Designing a minibinder against YurZ

The site on YurZ, a putative bacterial protein of the alkylhydroperoxidase/carboxymuconolactone decarboxylase family, poses a mixed chemical problem. Its helices present small alanines and aromatic rings among charged side chains, so a binder must cover nonpolar surface while accommodating charges of both signs.

Target sequence: MPPQLTDPGRKPQTTPPGKYRQFAEQHPQIIAAYEQLGSVTHQGGPLDAPTRELIKLAFAIGAGLESAAHAHARLAREVGASDEDVRHVPLLATTTLGFPSMMRARSWVEDVLEPD

Starting minibinder, 66 residues: DDDDDNPPLVNHRLRPVLQLFYALQVLAQRLGRGSPEFQAVKKKFFAAAAKYPDDGLVKAMRKQIQ

Computed backbone of the complex, before any changes:
Amino acid sequence: MPPQLTDPGRKPQTTPPGKYRQFAEQHPQIIAAYEQLGSVTHQGGPLDAPTRELIKLAFAIGAGLESAAHAHARLAREVGASDEDVRHVPLLATTTLGFPSMMRARSWVEDVLEPD
Amino acid sequence: DDDDDNPPLVNHRLRPVLQLFYALQVLAQRLGRGSPEFQAVKKKFFAAAAKYPDDGLVKAMRKQIQ
Repeated sequence: MPPQLTDPGRKPQTTPPGKYRQFAEQHPQIIAAYEQLGSVTHQGGPLDAPTRELIKLAFAIGAGLESAAHAHARLAREVGASDEDVRHVPLLATTTLGFPSMMRARSWVEDVLEPD
Repeated sequence: DDDDDNPPLVNHRLRPVLQLFYALQVLAQRLGRGSPEFQAVKKKFFAAAAKYPDDGLVKAMRKQIQ
């Protein structure tokens, strides 16, 4: 099939938002309620913000969710976790998720800490 | 953006706007959109939302409040 060279002065259309963003834009009331629920859970005990984000990073690793792991590694740093703290989380997965899962999780964390 | 598929990042970045939007929903339901309580929080909501003028979720929230 030949390449389609459209008008060179016309910019490509924006990429459509991802599935979460499409849902959120269609249902902002649900997202706002979900955020409020998350806020309440953060207040539900004594763990501080960096500890909460490191735990959520571990949940993302355990669920195999790369985008969530990237997000929580970034958030952990933003709220005061050290790079050493963030690097330690995937190592802890070795004996609970197995060595290959640990190596994959380590690579996700390094994507955030050592971006190339 | 790489993080569009992950609710936690959206929640953290937009949390103040979402919290104000949630409060407006509750105030509208309990006291009405004309109440002074609703109008006061509405001002705070638009000030916070102004930080994200091109965000599609923030635009959707603004449409519902206006």

All structures here are computed, and every binding outcome is a prediction drawn from them, with nothing measured. Mutations are always in the binder, and the residues they contact belong to the target.

1. We begin with Tyr22→Lys and Asp55→Pro. Tyr22, in helix 1, lies against Ala32, Ala33 and Gln36, while loop residue Asp55 pairs with Arg21. Predicted recognition of the target is far poorer than for the starting design. No reliable pose emerges, so lost aromatic packing and a lost salt bridge are only candidate explanations.

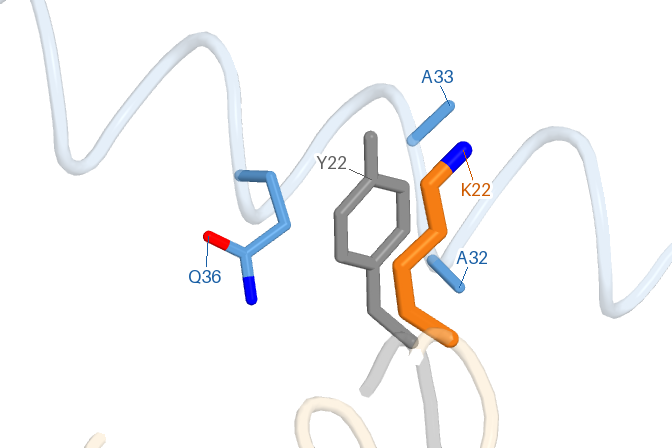
Tyr22→Lys beside target Ala32, Ala33 and Gln36, with the old side chain gray, the new one orange and target residues blue. Dashes in these pictures mark polar contacts in a single prediction; the text counts only contacts that most of the models share.

2. Gly56→Pro alters a helix 3 residue that grazes Arg21 and Glu25. If you make this mutation, predicted binding goes down. Again the binder cannot be placed with confidence; proline may strain the backbone here.

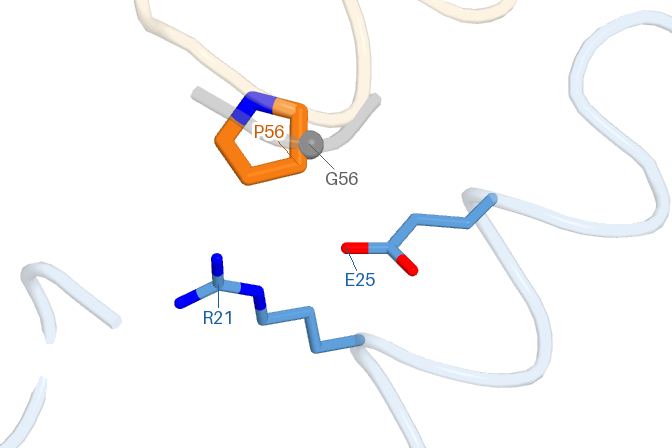
Gly56→Pro near target Arg21 and Glu25.

3. Asn11→Met replaces a helix 1 amide that only brushes Glu35. The variant is predicted to bind far more strongly and becomes the current lead. Met11 settles against Ile31 and Tyr34, while binder Asp3 and Asp4 gain salt bridges to Arg74 and Arg21, respectively. Both the nonpolar packing and the better-seated acidic loop may contribute.

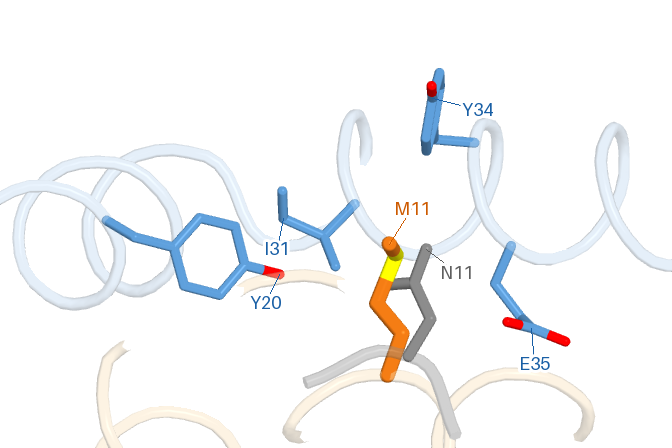
Asn11→Met among target Tyr20, Ile31, Tyr34 and Glu35.

4. Leu9→Glu and Arg13→Leu change helix 1, where Leu9 touches Ala71, Arg74 and Leu75, and Arg13 sits near the like-charged Arg21. Modelled recognition is far poorer. Glu9 pairs with Arg74 but leaves Leu75, Leu13 finds no steady partner, and binder Asp3 and Asp4 lose their salt bridges. The new carboxylate may compete with the loop for Arg74.

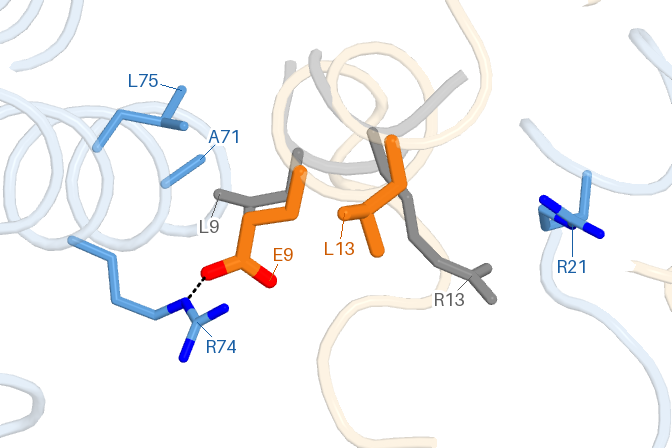
Leu9→Glu and Arg13→Leu with target Arg21, Ala71, Arg74 and Leu75.

5. Asp5→Tyr and Asn6→Tyr fall in the N-terminal loop. Asp5 hydrogen-bonds to the backbone of Lys19, Tyr20 and Arg21, and Asn6 to that of Ser67. With both mutations, expected binding goes down. The pose shifts, taking Tyr5 to the helix around Ala71 and His72, and Tyr6 to Tyr20. The rings apparently cannot make up for the lost polar anchoring.

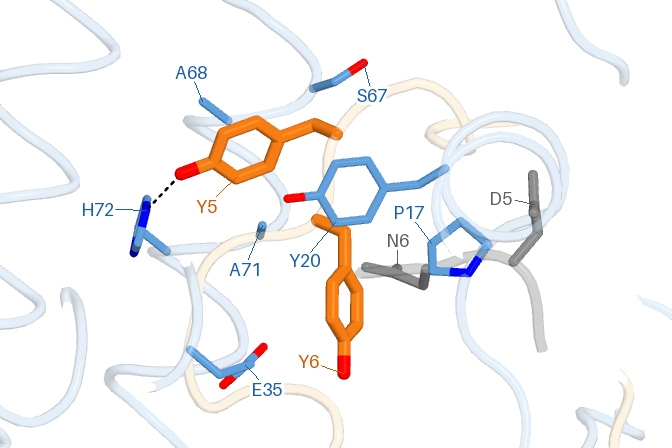
Asp5→Tyr and Asn6→Tyr near target Tyr20, Ser67, Ala71 and His72, with the old binder laid onto the new pose.

6. Arg13→Val removes the positive charge near Arg21. The variant is predicted to bind about as strongly as the current lead and is not kept. Val13 makes no lasting contact, and the result suggests that the repulsion costs little.

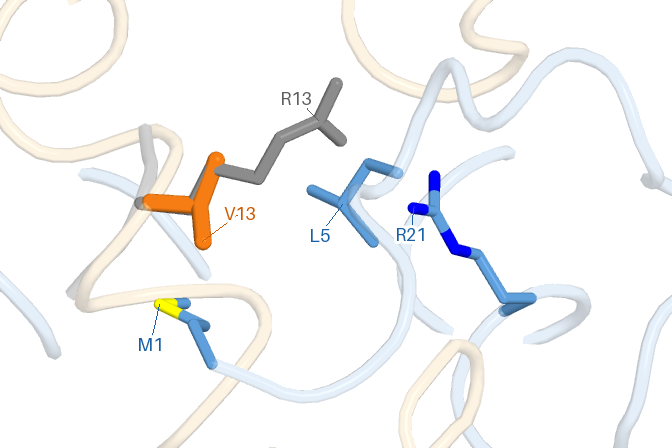
Arg13→Val with target Met1, Leu5 and Arg21.

7. Asp55→Trp replaces a carboxylate paired with Arg21. Computed recognition is poorer. Trp55 gains no stable contact, and binder Asp4 and Asp5 lose some of their hold on the Lys19–Arg21 stretch. The salt bridge probably helps organize this corner of the interface.

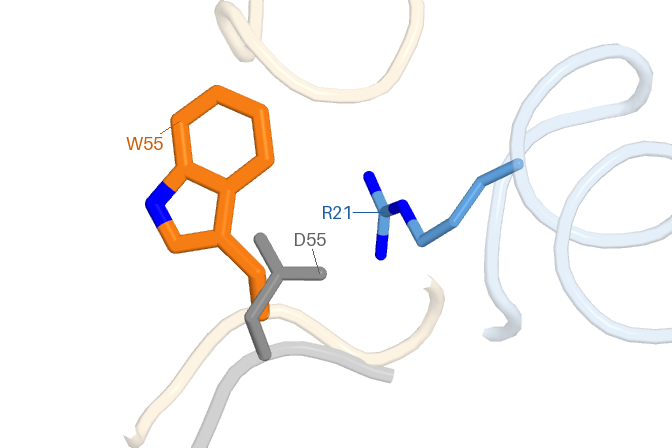
Asp55→Trp beside target Arg21.

8. Asp1→Ile and Asp5→Gln change two loop acids, the first hydrogen-bonded to His70 and the second to the Lys19–Arg21 backbone. Predicted binding drops. Ile1 rests on His70, and Gln5 bonds only to the Gly18 backbone. A short carboxylate likely suits that backbone better, though either mutation could be responsible.

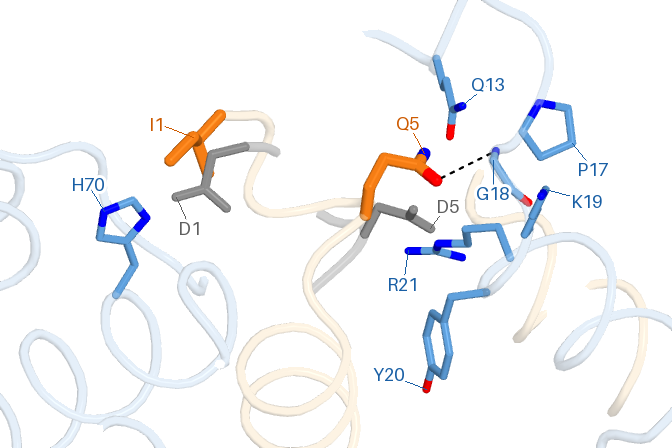
Asp5→Gln and Asp1→Ile with target Gly18, Lys19, Tyr20, Arg21 and His70.

9. Pro8→Ser changes a helix 1 residue lying on Ala71 and His72, while Met11→Asn withdraws the methionine from Ile31 and Tyr34. The variant is expected to bind about as strongly as the current lead, which stays. Ser8 hardly reaches the target, but Asn11 now hydrogen-bonds to Tyr20. Given round 3, the value of methionine seems to depend on its neighbors.

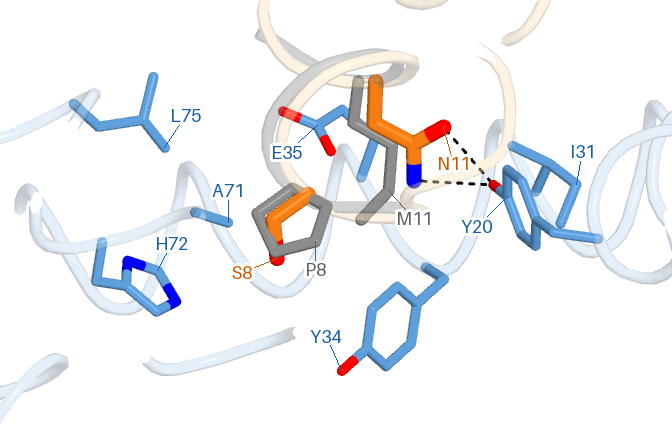
Met11→Asn and Pro8→Ser with target Tyr20, Ile31, Tyr34, Ala71 and His72.

10. Val10→Tyr and Tyr22→Asn alter helix 1, where Val10 touches Tyr20 and Arg21, and Tyr22 covers Ala32, Ala33 and Gln36. Predicted recognition is far poorer. Tyr10 keeps the same partners, but Asn22 reaches only Ala32, the pose shifts and the acidic loop loosens. Crowding at position 10 and lost coverage at 22 are both plausible causes.

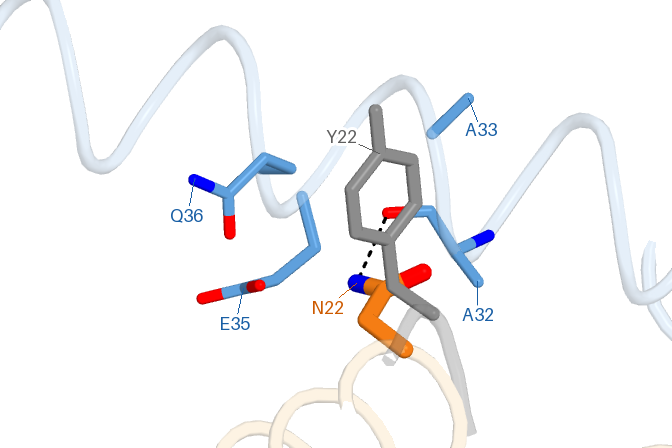
Tyr22→Asn beside target Ala32, Ala33, Glu35 and Gln36.

11. Pro8→Ile and Leu57→Ile change the contact with Ala71 and His72 and a helix 3 contact with Ala24 and Pro28. If you make both, predicted binding goes up, and they join Met11 in the current lead. Ile8 adds Ala68, Ile57 lies on Arg21 and Ala24, and binder His12 and Met61 reach Glu78 and Pro28, respectively. Broader packing probably helps, but the credit cannot be divided.

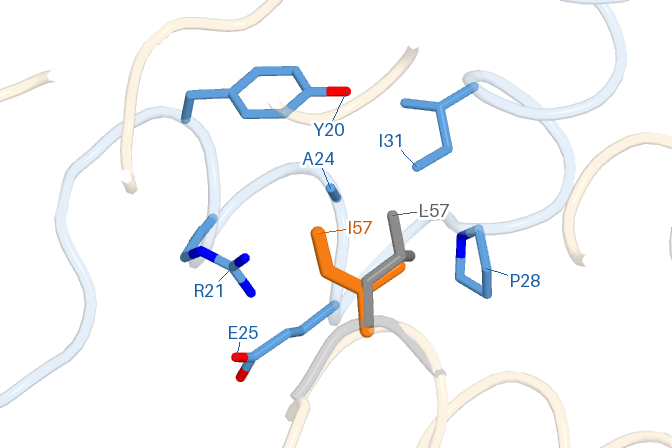
Leu57→Ile among target Arg21, Ala24, Glu25 and Pro28.

12. Asp5→Lys reverses the charge beside the Lys19–Arg21 backbone, and Phe21→Tyr modifies a helix 1 ring resting on Pro28, Gln29 and Ala32. The variant is modelled to bind less strongly. Tyr21 keeps those partners, whereas Lys5 has no steady contact. That points toward the lysine, whose side chain cannot accept backbone hydrogen bonds.

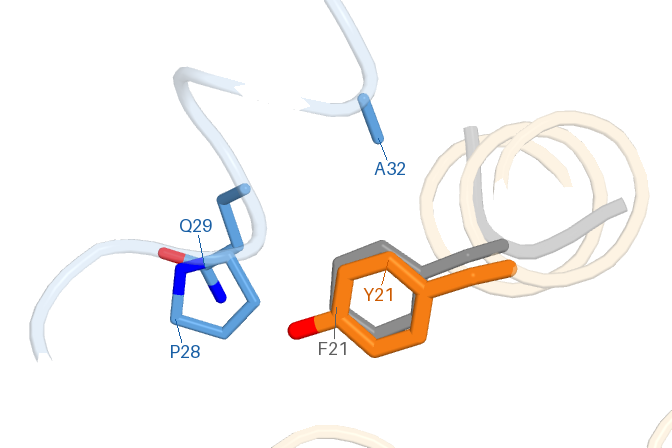
Phe21→Tyr against target Pro28, Gln29 and Ala32.

13. Val10→Tyr and Met11→Leu replace neighbors now touching Tyr20 and Tyr34, respectively. Computed recognition is far poorer. Leu11 contacts Tyr20, Tyr34 and Glu35, while Tyr10 hydrogen-bonds to Arg21, which loses its salt bridge with binder Asp4. The ring may displace the loop, although leucine is not tested alone.

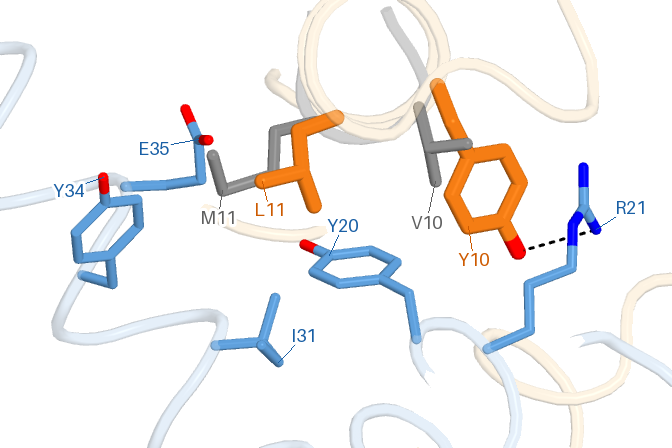
Met11→Leu and Val10→Tyr with target Tyr20, Arg21, Ile31, Tyr34 and Glu35.

14. Ile8→Gln changes the residue covering Ala68, Ala71 and His72, and Val10→Trp enlarges the one on Tyr20. Expected binding falls. Gln8 gives up Ala68, while Trp10 spreads across Tyr20, Arg21, Ala24 and Ile31. That wider reach apparently fails to offset either the ring's bulk or the lost isoleucine.

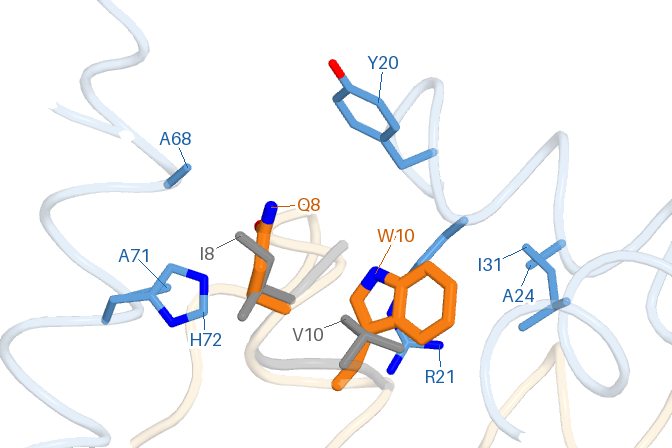
Ile8→Gln and Val10→Trp with target Tyr20, Arg21, Ala24, Ile31, Ala68, Ala71 and His72.

15. Asn6→Tyr replaces the amide bonded to the Ser67 backbone, and Leu18→Val shortens a helix 1 side chain on Ile31, Ala32 and Glu35. The variant is predicted to bind far less strongly. In a shifted pose, Tyr6 lies on Ser67, Ala68 and Ala71 without the hydrogen bond, Val18 misses Ile31, and binder Asp4 leaves Arg21. Either mutation could be unseating the binder.

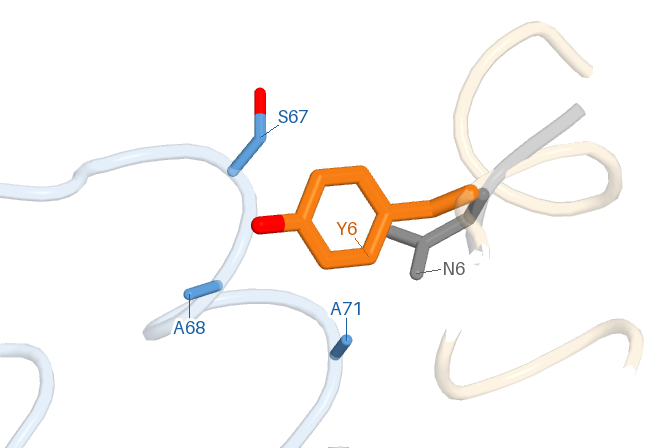
Asn6→Tyr beside target Ser67, Ala68 and Ala71.

16. Gln64→Arg changes a helix 3 residue hydrogen-bonded to Gln29. Modelled recognition is essentially intact, and the current lead stays. Arg64 bonds to the Gln26 backbone and leans on Pro28, seemingly an even trade.

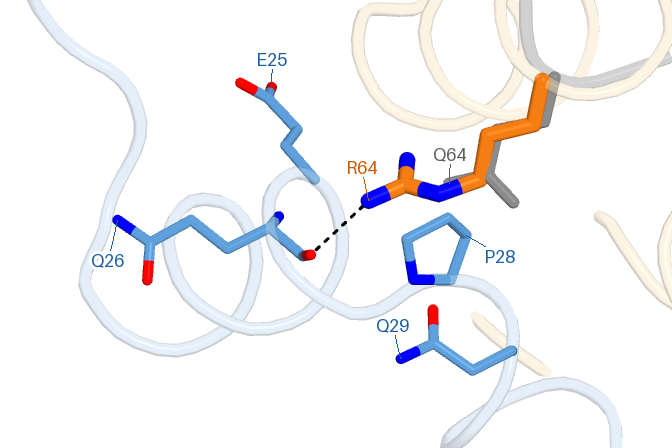
Gln64→Arg near target Glu25, Gln26, Pro28 and Gln29.

17. Val10→Asp and Gln25→Asn alter helix 1 contacts with Tyr20 and Gln29, respectively. With this pair, predicted binding goes down. Asp10 hydrogen-bonds to Tyr20 and pairs with Arg21, but binder Asp4 loses that arginine, and Asn25 scarcely reaches Gln29. As in round 4, a new salt bridge seems to come at the expense of an existing one.

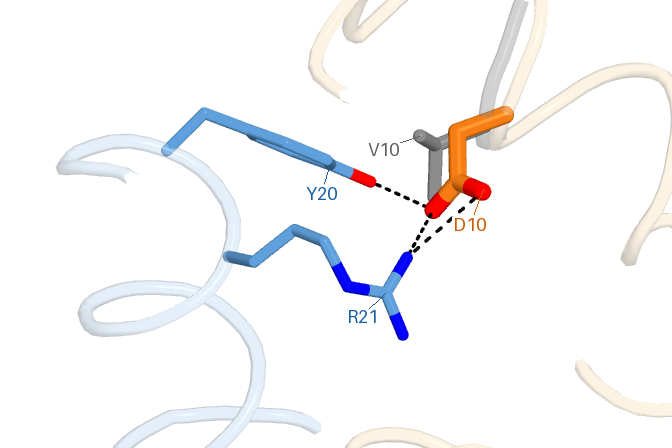
Val10→Asp beside target Tyr20 and Arg21.

18. Asn6→Asp puts a charge on the residue bonded to the Ser67 backbone, and Tyr22→Phe removes the hydroxyl from the ring on Ala32, Ala33 and Gln36. The variant is computed to bind less strongly. Phe22 keeps the same partners, while Asp6 loses the hydrogen bond. The missing amide donor is the likelier cause, though the hydroxyl may also matter.

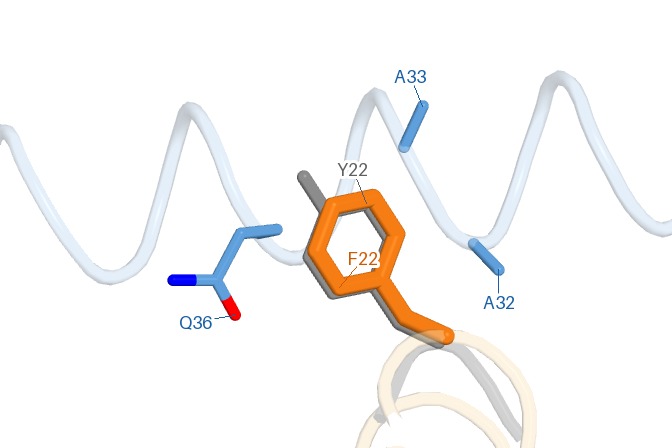
Tyr22→Phe against target Ala32, Ala33 and Gln36.

The best design is the one from round 11, carrying Pro8→Ile, Asn11→Met and Leu57→Ile. It is predicted to bind far better than the start, with a confidently modelled interface.

Final sequence: DDDDDNPILVMHRLRPVLQLFYALQVLAQRLGRGSPEFQAVKKKFFAAAAKYPDDGIVKAMRKQIQ

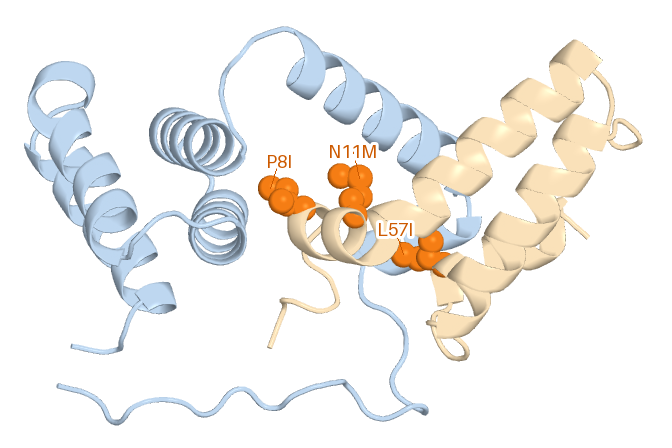
The final complex, with the target pale blue, the binder pale orange and side chains that differ from the start as orange spheres.

For this target, the predictions favor polar anchors around a largely nonpolar helical face. Binder Asp3 pairs with target Arg74, and Asp4 and Asp55 with Arg21, while Asp5 and Asn6 hold the target backbone. On helix 1, the favored set has aliphatic Ile8 and Leu9 over the patch around target Ala71, compact Val10 on Tyr20, and Met11 on Tyr34, although Asn11 with Ser8 does about as well as Met11 with Pro8. Binder Leu18, Phe21 and Tyr22 cover the surface around target Ala32, Arg15 pairs with Glu35, and Ile57 adds packing from helix 3. Binder positions 13 and 64 tolerate the single changes tried.

The predictions argue against proline at binder position 56 and against losing the acid at 55. On the less direct evidence of paired mutations, they also disfavor replacing Asp5 or Asn6, putting large rings at 10, trimming the packing at 18 or 22, and adding acids that compete for arginines the loop already holds.